Side-chain changes in a nanobody directed at an LppX_LprAFG lipoprotein

The target was an LppX_LprAFG lipoprotein from a Chloroflexota bacterium, or possibly one domain of it: MGVRGFVPRVVAVALITACGSGGSASYEQTHSASQILADADLATISSRSYHVSIDETAESGPASAEVDVENGNVNGKIIESGIRTRIAHVNDQTFVYGSDLAQVLYLINPRLGDVVNSRAHDTWVLVPPEMWKTGFSTALDFRKMSSCLKRLSGVSKKGASTISGQEAVELDDPARSQFYIQIAAPHNYLRVVFRTSHGCATDATARSQMITWSQYGATFHITAPTGYADLKDLGAS

The starting binder was a nanobody (VHH): QVQLQESGGGLVQAGGSLRLSCAASGSTVSNSLVTWYRQAPGKQREWVATMLPRDGTNYASSVEGRFTLSRDNAKNTVYLQMNSLKPEDTAVYYCNLKKGFDSYWGQGTQVTVSS

Here is the predicted structure of the unmutated complex.
């Protein structure tokens, strides 16, 4: 089974004060690479909402994710070797869309897969909390990633660039990785590129990983599905 | 015990076709994720195509439109039809079957596309 969980954890609030300058010095010119990575780590800890796109390659095939994150709630999809899984994690409950869940179940419990496919194909299915805990919650743990990145040595500044219409500082490390951090406060990560396996990646086994954040501070209105089936009840029939 | 046997490889001219077979014993292909990989000399193994349980299919962008998966449940076999072959398709092709958390590999079959 190529299904490996992605895991979100969202914690913390911080106050960020931007200091405008009437001089000519830019954020990149006045801060070292270490200071810029520390600012991005702080922004990561205090982030409350964002959209994230993940693309990676691995021996087992390509994987990607597109998710909205808001105050510990998650809504989105993961694609692994072309296999889609739609997931919502809301108020500590985890839901997988029925037709996607059936595909996963065919690999481990085909009878339950057939039940889900016939009884819950077009609805969300509440799944056991173990599926979230063991499968999905770690892959989106960007606080661990950012803490790892700020401890890197040998990181150099490569100037400004534009990511999704926002100005960023590019930082490069010796391991052929690139980090793009918003020049404007609060200095969020906009993109991280690991071109080879990297210990700070959210999937350290990937051959490459690219993570792009957008829509910081958006309101996504992530709510639990209203018409869901419960996998426990489907398995009992 | 699950065993996989690939067959159907060989030498073919560019623009030609081959059909690879992955015949399984000890497990049912319709309840499994069956994936074709390939490895060219000096390169890392790359994903080619996946047959989902219950007949869904997904393809790498480099082969989409040229390669087609199919399944014969009576023979417990997944096929990879390869059309419009190019020299860059030259590789050893491996079948992988995944059921639950267990993964099984065949021995591979050589495909050589000459220009």
């Amino acid at each position: 089974m190529g299904v490996r969980g992605f895991v979100p954890r969202v914690v913390a609030v911080a106050l960020i004060t931007a200091c405008g300058s009437g001089g000519s010095a830019s954020y990149e010119q006045t801060h070292s690479a270490s200071q810029i990575l520390a600012d991005a780590d702080l922004a990561t800890i205090s982030s409350r909402s964002y959209h994230v796109s993940i693309d990676e390659t691995a021996e087992s095939g390509p994987a990607s994710a597109e998710v909205d994150v808001e105050n510990g709630n998650v809504n989105g999809k993961i694609i692994e070797s072309g296999i889609r899984t739609r997931i919502a994690h809301v108020n500590d409950q985890t839901f997988v869309y029925g037709s996607d869940l059936a595909q996963v179940l065919y690999l481990i419990n085909p009878r339950l897969g057939d039940v889900v496919n016939s009884r819950a194909h077009d609805t969300w299915v509440l799944v056991p909390p173990e599926m979230w805990k063991t499968g999905f919650s770690t892959a989106l743990d960007f606080r661990k990633m950012s803490s790892c990145l700020k401890r890197l040595s040998g990181v150099s500044k490569k100037g400004a660039s534009t990511i999704s219409g926002q100005e960023a500082v590019e930082l490069d490390d010796p391991a052929r990785s690139q980090f793009y951090i918003q020049i404007a406060a609060p200095h969020n990560y906009l993109r991280v590129v690991f071109r080879t396996s990297h210990g700070c990646a959210t999937d350290a086994t990937a051959r490459s990983q690219m993570i792009t954040w957008s829509q910081y501070g958006a309101t996504f209105h992530i709510t639990a599905p209203t018409g869901y089936a419960d996998l426990k009840d489907l398995g009992a029939s | 015990q699950v065993q996989l046997q690939e067959s159907g490889g060989g030498l073919v001219q560019a623009g030609g076709s081959l059909r690879l077979s992955c015949a399984a014993s000890g497990s049912t292909v319709s309840n499994s994720l069956v994936t074709w990989y390939r490895q060219a000399p000096g390169k890392q193994r790359e994903w080619v195509a996946t047959m989902l349980p219950r007949d869904g299919t997904n393809y790498a962008s480099s082969v989409e439109g040229r390669f087609t998966l199919s399944r014969d449940n009576a023979k417990n076999t997944v096929y990879l039809q390869m059309n419009s072959l190019k020299p860059e398709d030259t590789a050893v092709y491996y079948c992988n079957l995944k059921k639950g958390f267990d993964s099984y590999w065949g021995q591979g079959t050589q495909v050589t596309v000459s220009s």

The site comprised a helical stretch of the target from Q103 to D114, loops at E59 to P62 and S81 to G82, and strand residues including I83 and R207. Numbering runs sequentially along each chain and follows no antibody scheme. All structures and binding outcomes here were predictions, with no measurements behind them.

At the start, the nanobody's CDR2 rested on the helical stretch, with P53 against target Y106 and L107, and R54 lying on Y106 while forming a salt bridge to target D114. In CDR3, G100 made a backbone-to-backbone hydrogen bond with L107. Binder L33 and L52 covered target I83, and binder N58 hydrogen-bonded to the backbone of target G82. From the framework, Y37 bonded to the backbone of target S60 and W47 lay against target P62. Each variant was compared with the parent sequence, meaning the best design up to that point.

The first variant changed N to I at position 58 in CDR2 and K to I at position 98 in CDR3. Predicted affinity fell sharply, and no reliable binding arrangement emerged. An isoleucine side chain cannot replace the hydrogen bond from N58 to target G82. That loss may have mattered, but it could not be separated from the removal of K98.

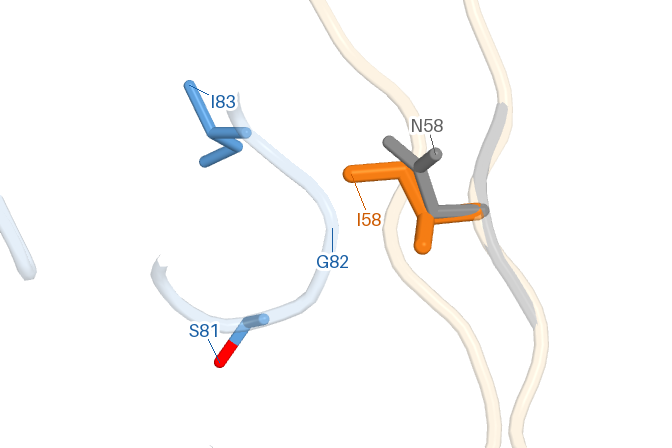
N to I at position 58, overlaid on the parent's pose near target S81, G82 and I83, with the old side chain gray, the new one orange and target residues blue. Each close-up shows one of several predicted models, with close polar atoms joined by dashes; some don't hold up in repeat predictions, and the text doesn't count them.

Changing K to W at position 98 alone was strongly disfavored by the calculation. The lysine had only grazed target L107, yet with tryptophan the nanobody could not be placed with confidence. So faint a contact did not explain so large an effect.

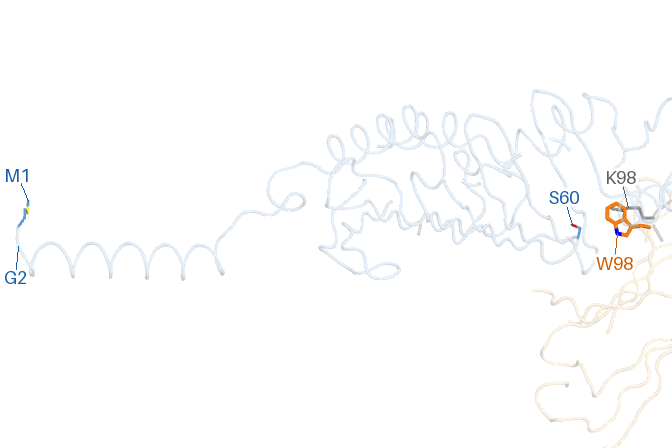
K to W at position 98, with target M1, G2 and S60.

The next variant combined N to D at position 31 in CDR1 with G to K at position 100. The pair was predicted to be tolerated, without gain, and was not kept. N31 had brushed target Y106 and L107, and D31 brushed only L107. K100 stayed near L107 but lacked glycine's backbone hydrogen bond, suggesting that this bond was dispensable or that its loss was offset.

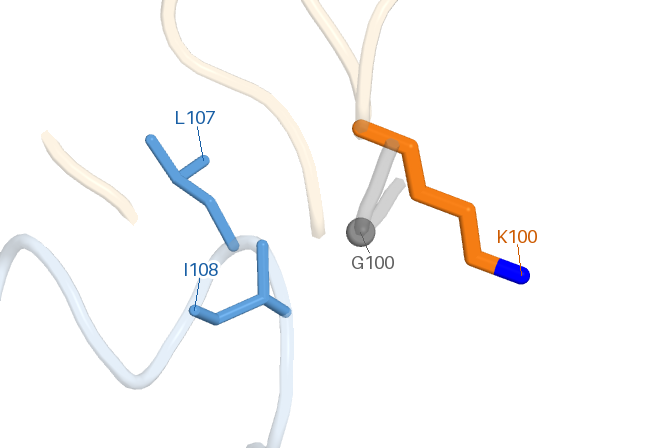
G to K at position 100, beside target L107 and I108.

With K changed to D at position 98, the nanobody was less likely to bind, by the model, and its placement was uncertain. Reversing the charge cost less than introducing tryptophan had, so charge alone probably did not account for the preference for lysine.

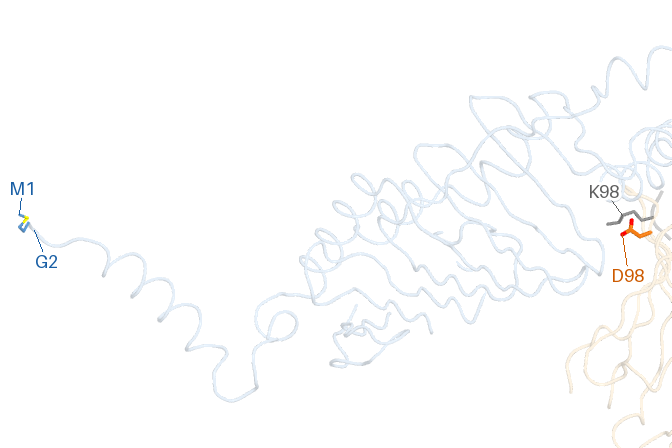
K to D at position 98, with target M1 and G2.

A change of R to A at position 54 in CDR2 was predicted to be severely damaging. No dependable complex was obtained. Alanine has neither the charge to pair with target D114 nor the length to lie along Y106, and losing these interactions was the likely cause.

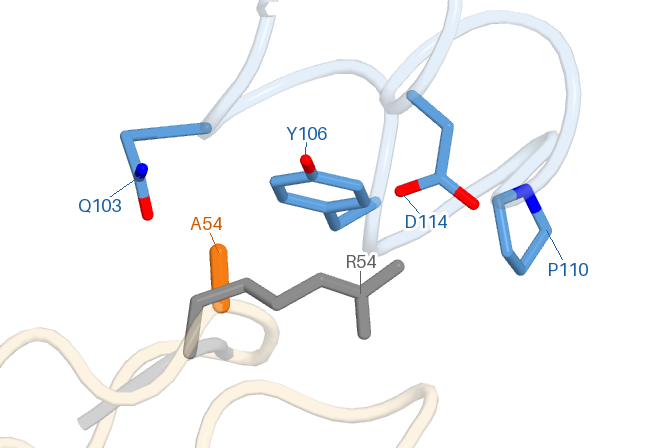
R to A at position 54, among target Q103, Y106, P110 and D114.

Changing S to N at position 32 in CDR1 was predicted to diminish binding. Serine had made only glancing contact with target L107, and the variant had no well-defined orientation. The larger amide may have fitted the loop poorly, though the contacts did not establish this.

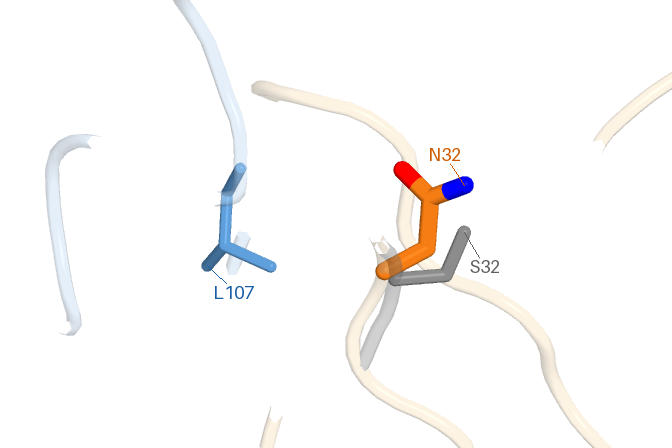
S to N at position 32, overlaid on the parent's pose beside target L107.

Another variant paired S to D at position 32 with K to Y at position 98, and it was far less likely to bind, by the model. Both original residues had bordered target L107, and their replacements left the complex unresolved. Since other single changes at each position had been unfavorable, either could have contributed.

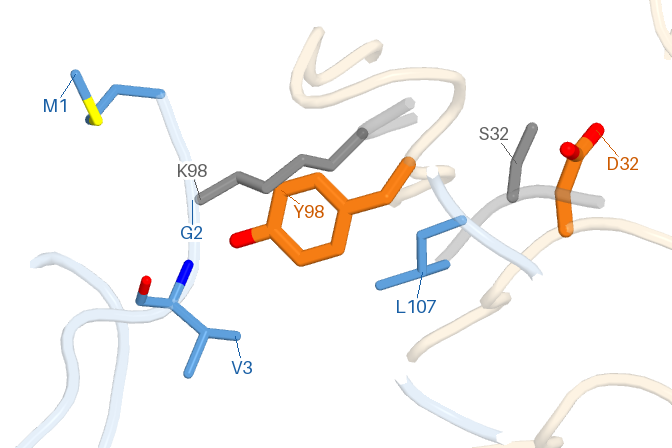
K to Y at position 98 and S to D at position 32, with target M1, G2, V3 and L107.

Within CDR2, L to V at position 52 was combined with R to S at position 54. Predicted affinity dropped steeply, again without a trustworthy complex. The shorter valine might have withdrawn from target I83, but the earlier alanine variant suggested that losing arginine's hold on target Y106 and D114 could have sufficed.

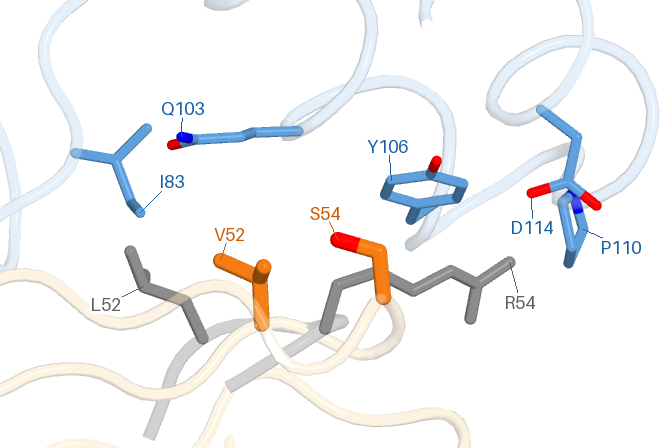
R to S at position 54 and L to V at position 52, with target I83, Q103, Y106, P110 and D114.

Changing S to R at position 30 in CDR1 together with G to S at position 100 was predicted to boost binding. Position 30 had no lasting target contact before or after. S100 kept the backbone-to-backbone bond with target L107 and added a hydrogen bond from its hydroxyl to the same residue's backbone. A small hydroxyl is well suited to satisfying exposed backbone groups on a helix, making this a plausible source of the gain, although neither change was tested alone. Both entered the parent sequence.

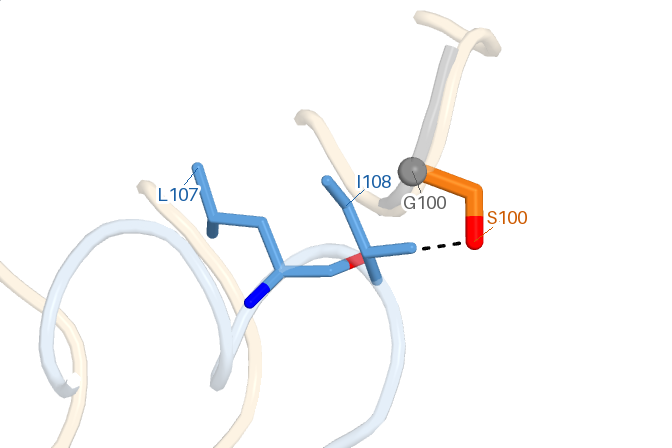
G to S at position 100, beside target L107 and I108.

The following variant carried T to S at position 50 in CDR2 and K to R at position 99 in CDR3, and it was favored by the calculation. Threonine's faint contact with target S81 disappeared, arginine skimmed target L107 as lysine had, and binder L33 lost its packing against target I83. These contacts offered no explanation for the improvement. Both changes were carried forward.

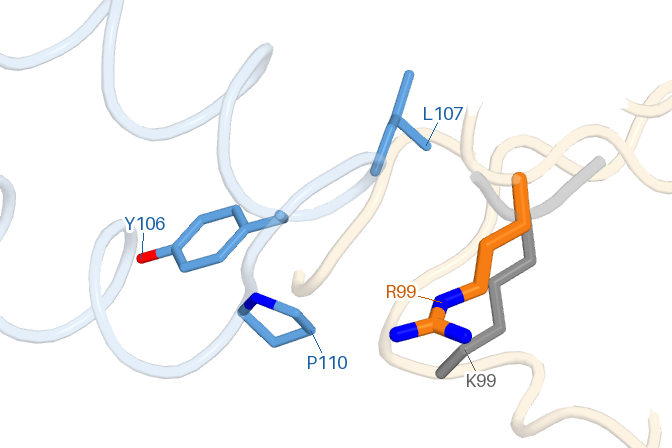
K to R at position 99, near target Y106, L107 and P110.

When R to K at position 54 was combined with R to M at position 99, predicted affinity fell a long way. K54 preserved the contact with target Y106 and the salt bridge to D114, and M99 still skimmed L107, but the nanobody shifted. Binder L33 gained packing against target I83 and L107, and binder Y37 moved from target S60 to P62. Binder N31 and Q44 lost their packing against target P110 and R207, respectively. Keeping the salt bridge was evidently not enough, though either change could have caused the shift.

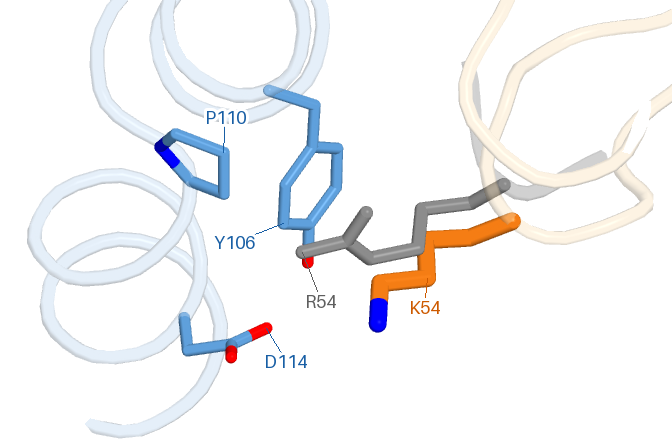
R to K at position 54, with target Y106, P110 and D114.

On its own, R to L at position 54 was predicted to diminish binding greatly. Leucine left target Y106 and D114 and settled against target A102, Q103 and N117, with a backbone hydrogen bond to Q103. Binder L52 and F101 gained contact with target Q103 and I108, respectively, while binder N31 lost target P110. The new packing apparently could not replace arginine's combination of reach and charge.

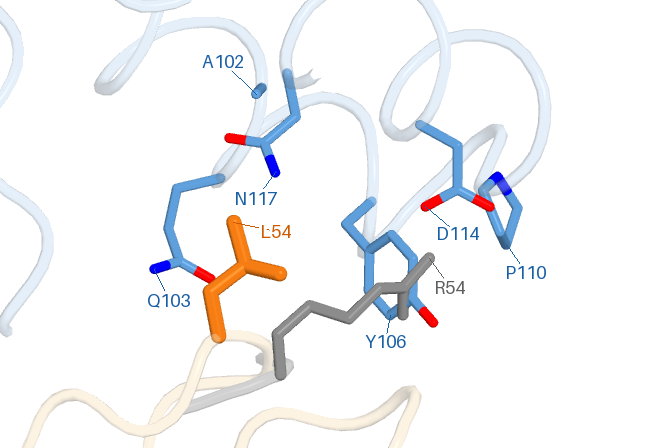
R to L at position 54, among target A102, Q103, Y106, P110, D114 and N117.

A change of R to D at position 99 was heavily disfavored by the calculation. Arginine had scarcely met target L107, yet aspartate left no credible binding mode. A preference for a long, positive side chain would fit the lysine, arginine, methionine and aspartate results, although no charged partner on the target was identified.

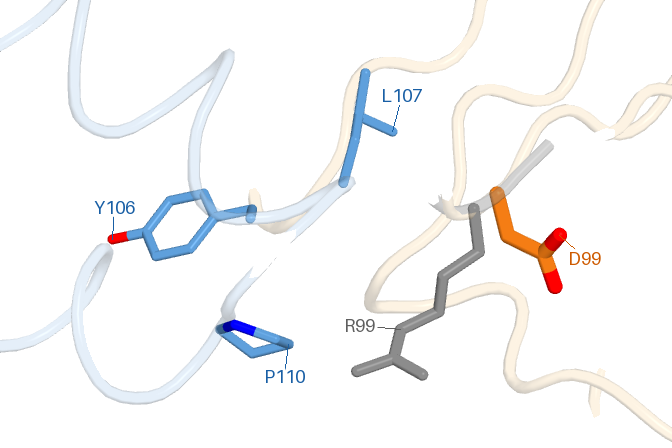
R to D at position 99, near target Y106, L107 and P110.

Changing S to M at position 50 was predicted to be advantageous. Serine had made no persistent contact, whereas methionine reached the target loop at S81 and G82. Its flexible, nonpolar chain probably filled space that serine and threonine left open, where the target's glycine allowed a close approach. Binder Y37 lost its packing against target S60, apparently an affordable cost, and M50 joined the parent sequence.

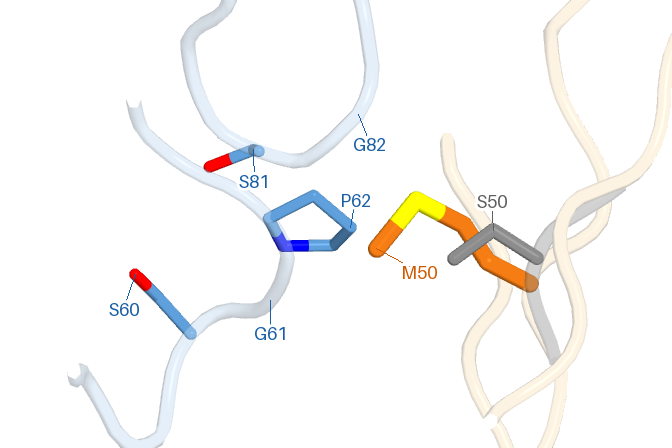
S to M at position 50, with target S60, G61, P62, S81 and G82.

With T changed to D at position 28 in CDR1, predicted affinity rose. Neither residue made steady contact with the target, but CDR2 settled differently. M50 gained contact with target P62, L52 and P53 came against target Q103, and P53 left target Y106. The effect was presumably indirect, perhaps through loop shape or overall charge. The change was retained.

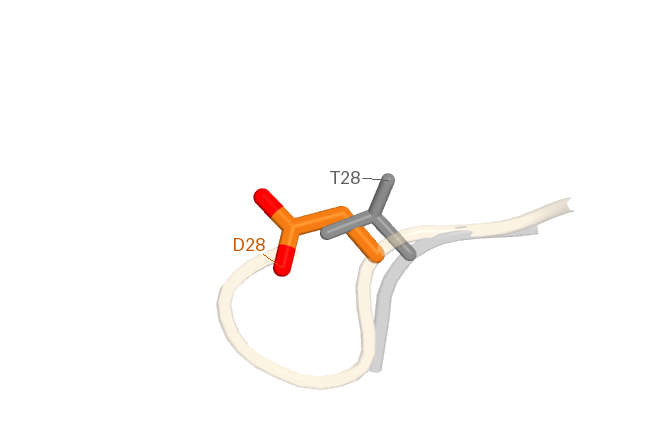
T to D at position 28, with no target residue near enough to be drawn.

Combining S to G at position 32 with S to L at position 100 made the nanobody less likely to bind, by the model. G32 brushed target L107 as serine had. L100 kept the backbone bond to L107 and gained packing against target I108, but gave up the hydroxyl's hydrogen bond. Binder L52 and P53 lost their packing against target Q103, and P53 returned to Y106. The missing hydroxyl, a more flexible CDR1, or both may have been responsible.

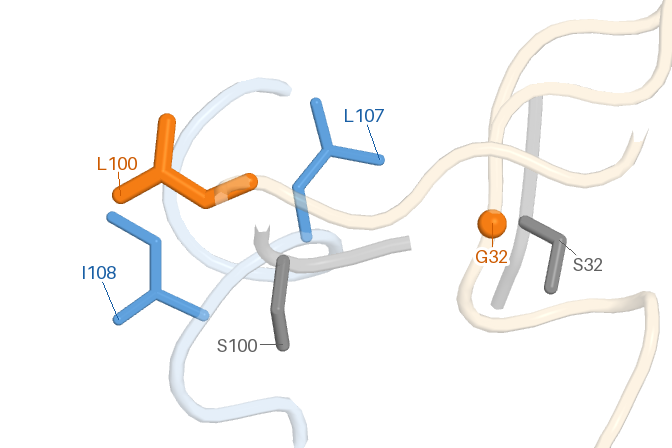
S to L at position 100 and S to G at position 32, with target L107 and I108.

Changing P to S at position 53 in CDR2 was predicted to be highly damaging. Proline had pressed against target Q103 and L107, with a backbone hydrogen bond to Q103, whereas serine only grazed these residues and Y106. Binder M50 also lost target P62, and both the packing of binder L52 and the backbone bond of binder D55 to Q103 disappeared. The proline ring probably supplied a nonpolar surface while holding the loop in shape for its neighbors.

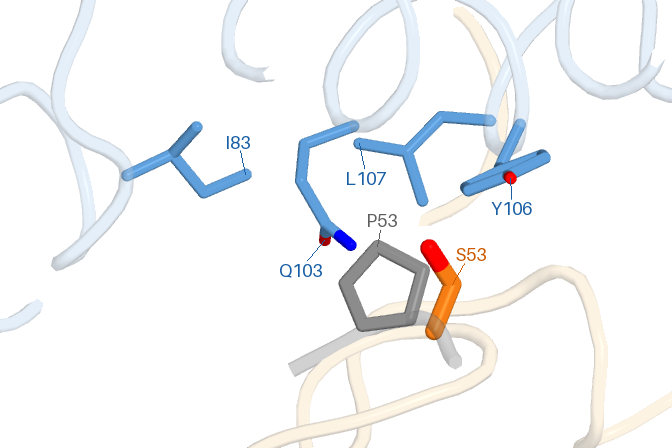
P to S at position 53, with target I83, Q103, Y106 and L107.

The best design overall, far more likely to bind than the start by the model, carried D28, R30, M50, R99 and S100 and had a confidently predicted interface: QVQLQESGGGLVQAGGSLRLSCAASGSDVRNSLVTWYRQAPGKQREWVAMMLPRDGTNYASSVEGRFTLSRDNAKNTVYLQMNSLKPEDTAVYYCNLKRSFDSYWGQGTQVTVSS

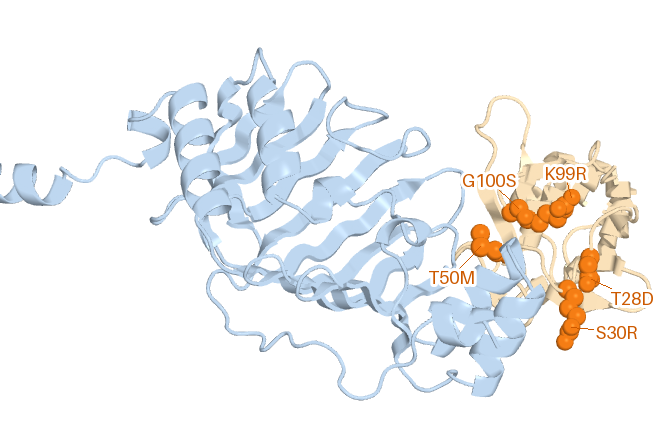
The whole final complex, with the target pale blue, the binder pale orange and side chains that differ from the start as orange spheres.

Against this target, the predictions favored a CDR2 spanning the helical stretch and the adjacent loops. It placed a long nonpolar M50 against target P62 and S81, a rigid P53 against Q103 and L107, and R54 across Y106 to D114. Binder L52 and the backbone of D55 supported the contact with Q103, and the amide of N58 bonded to target G82. In CDR3, the favored designs had a small hydroxyl at position 100 for the backbone of target L107. Binder N31 met target P110, and the framework completed the interface, with aromatic Y37 and W47 on the target loop from E59 to P62, R45 in a salt bridge with E59, and Q44 and the R45 backbone bonded to target R207.

The predictions also favored lysine at binder position 98, a positive residue at 99, serine at 32 and aspartate at 28, despite little or no direct contact. They disfavored replacing P53 or R54, introducing aspartate at 98 or 99, putting a bulky hydrophobic residue at 98, and enlarging position 32. Added nonpolar packing was predicted to help at position 50, where the side chain had been making no contact, but not in variants that surrendered a salt bridge or hydrogen bond to obtain it.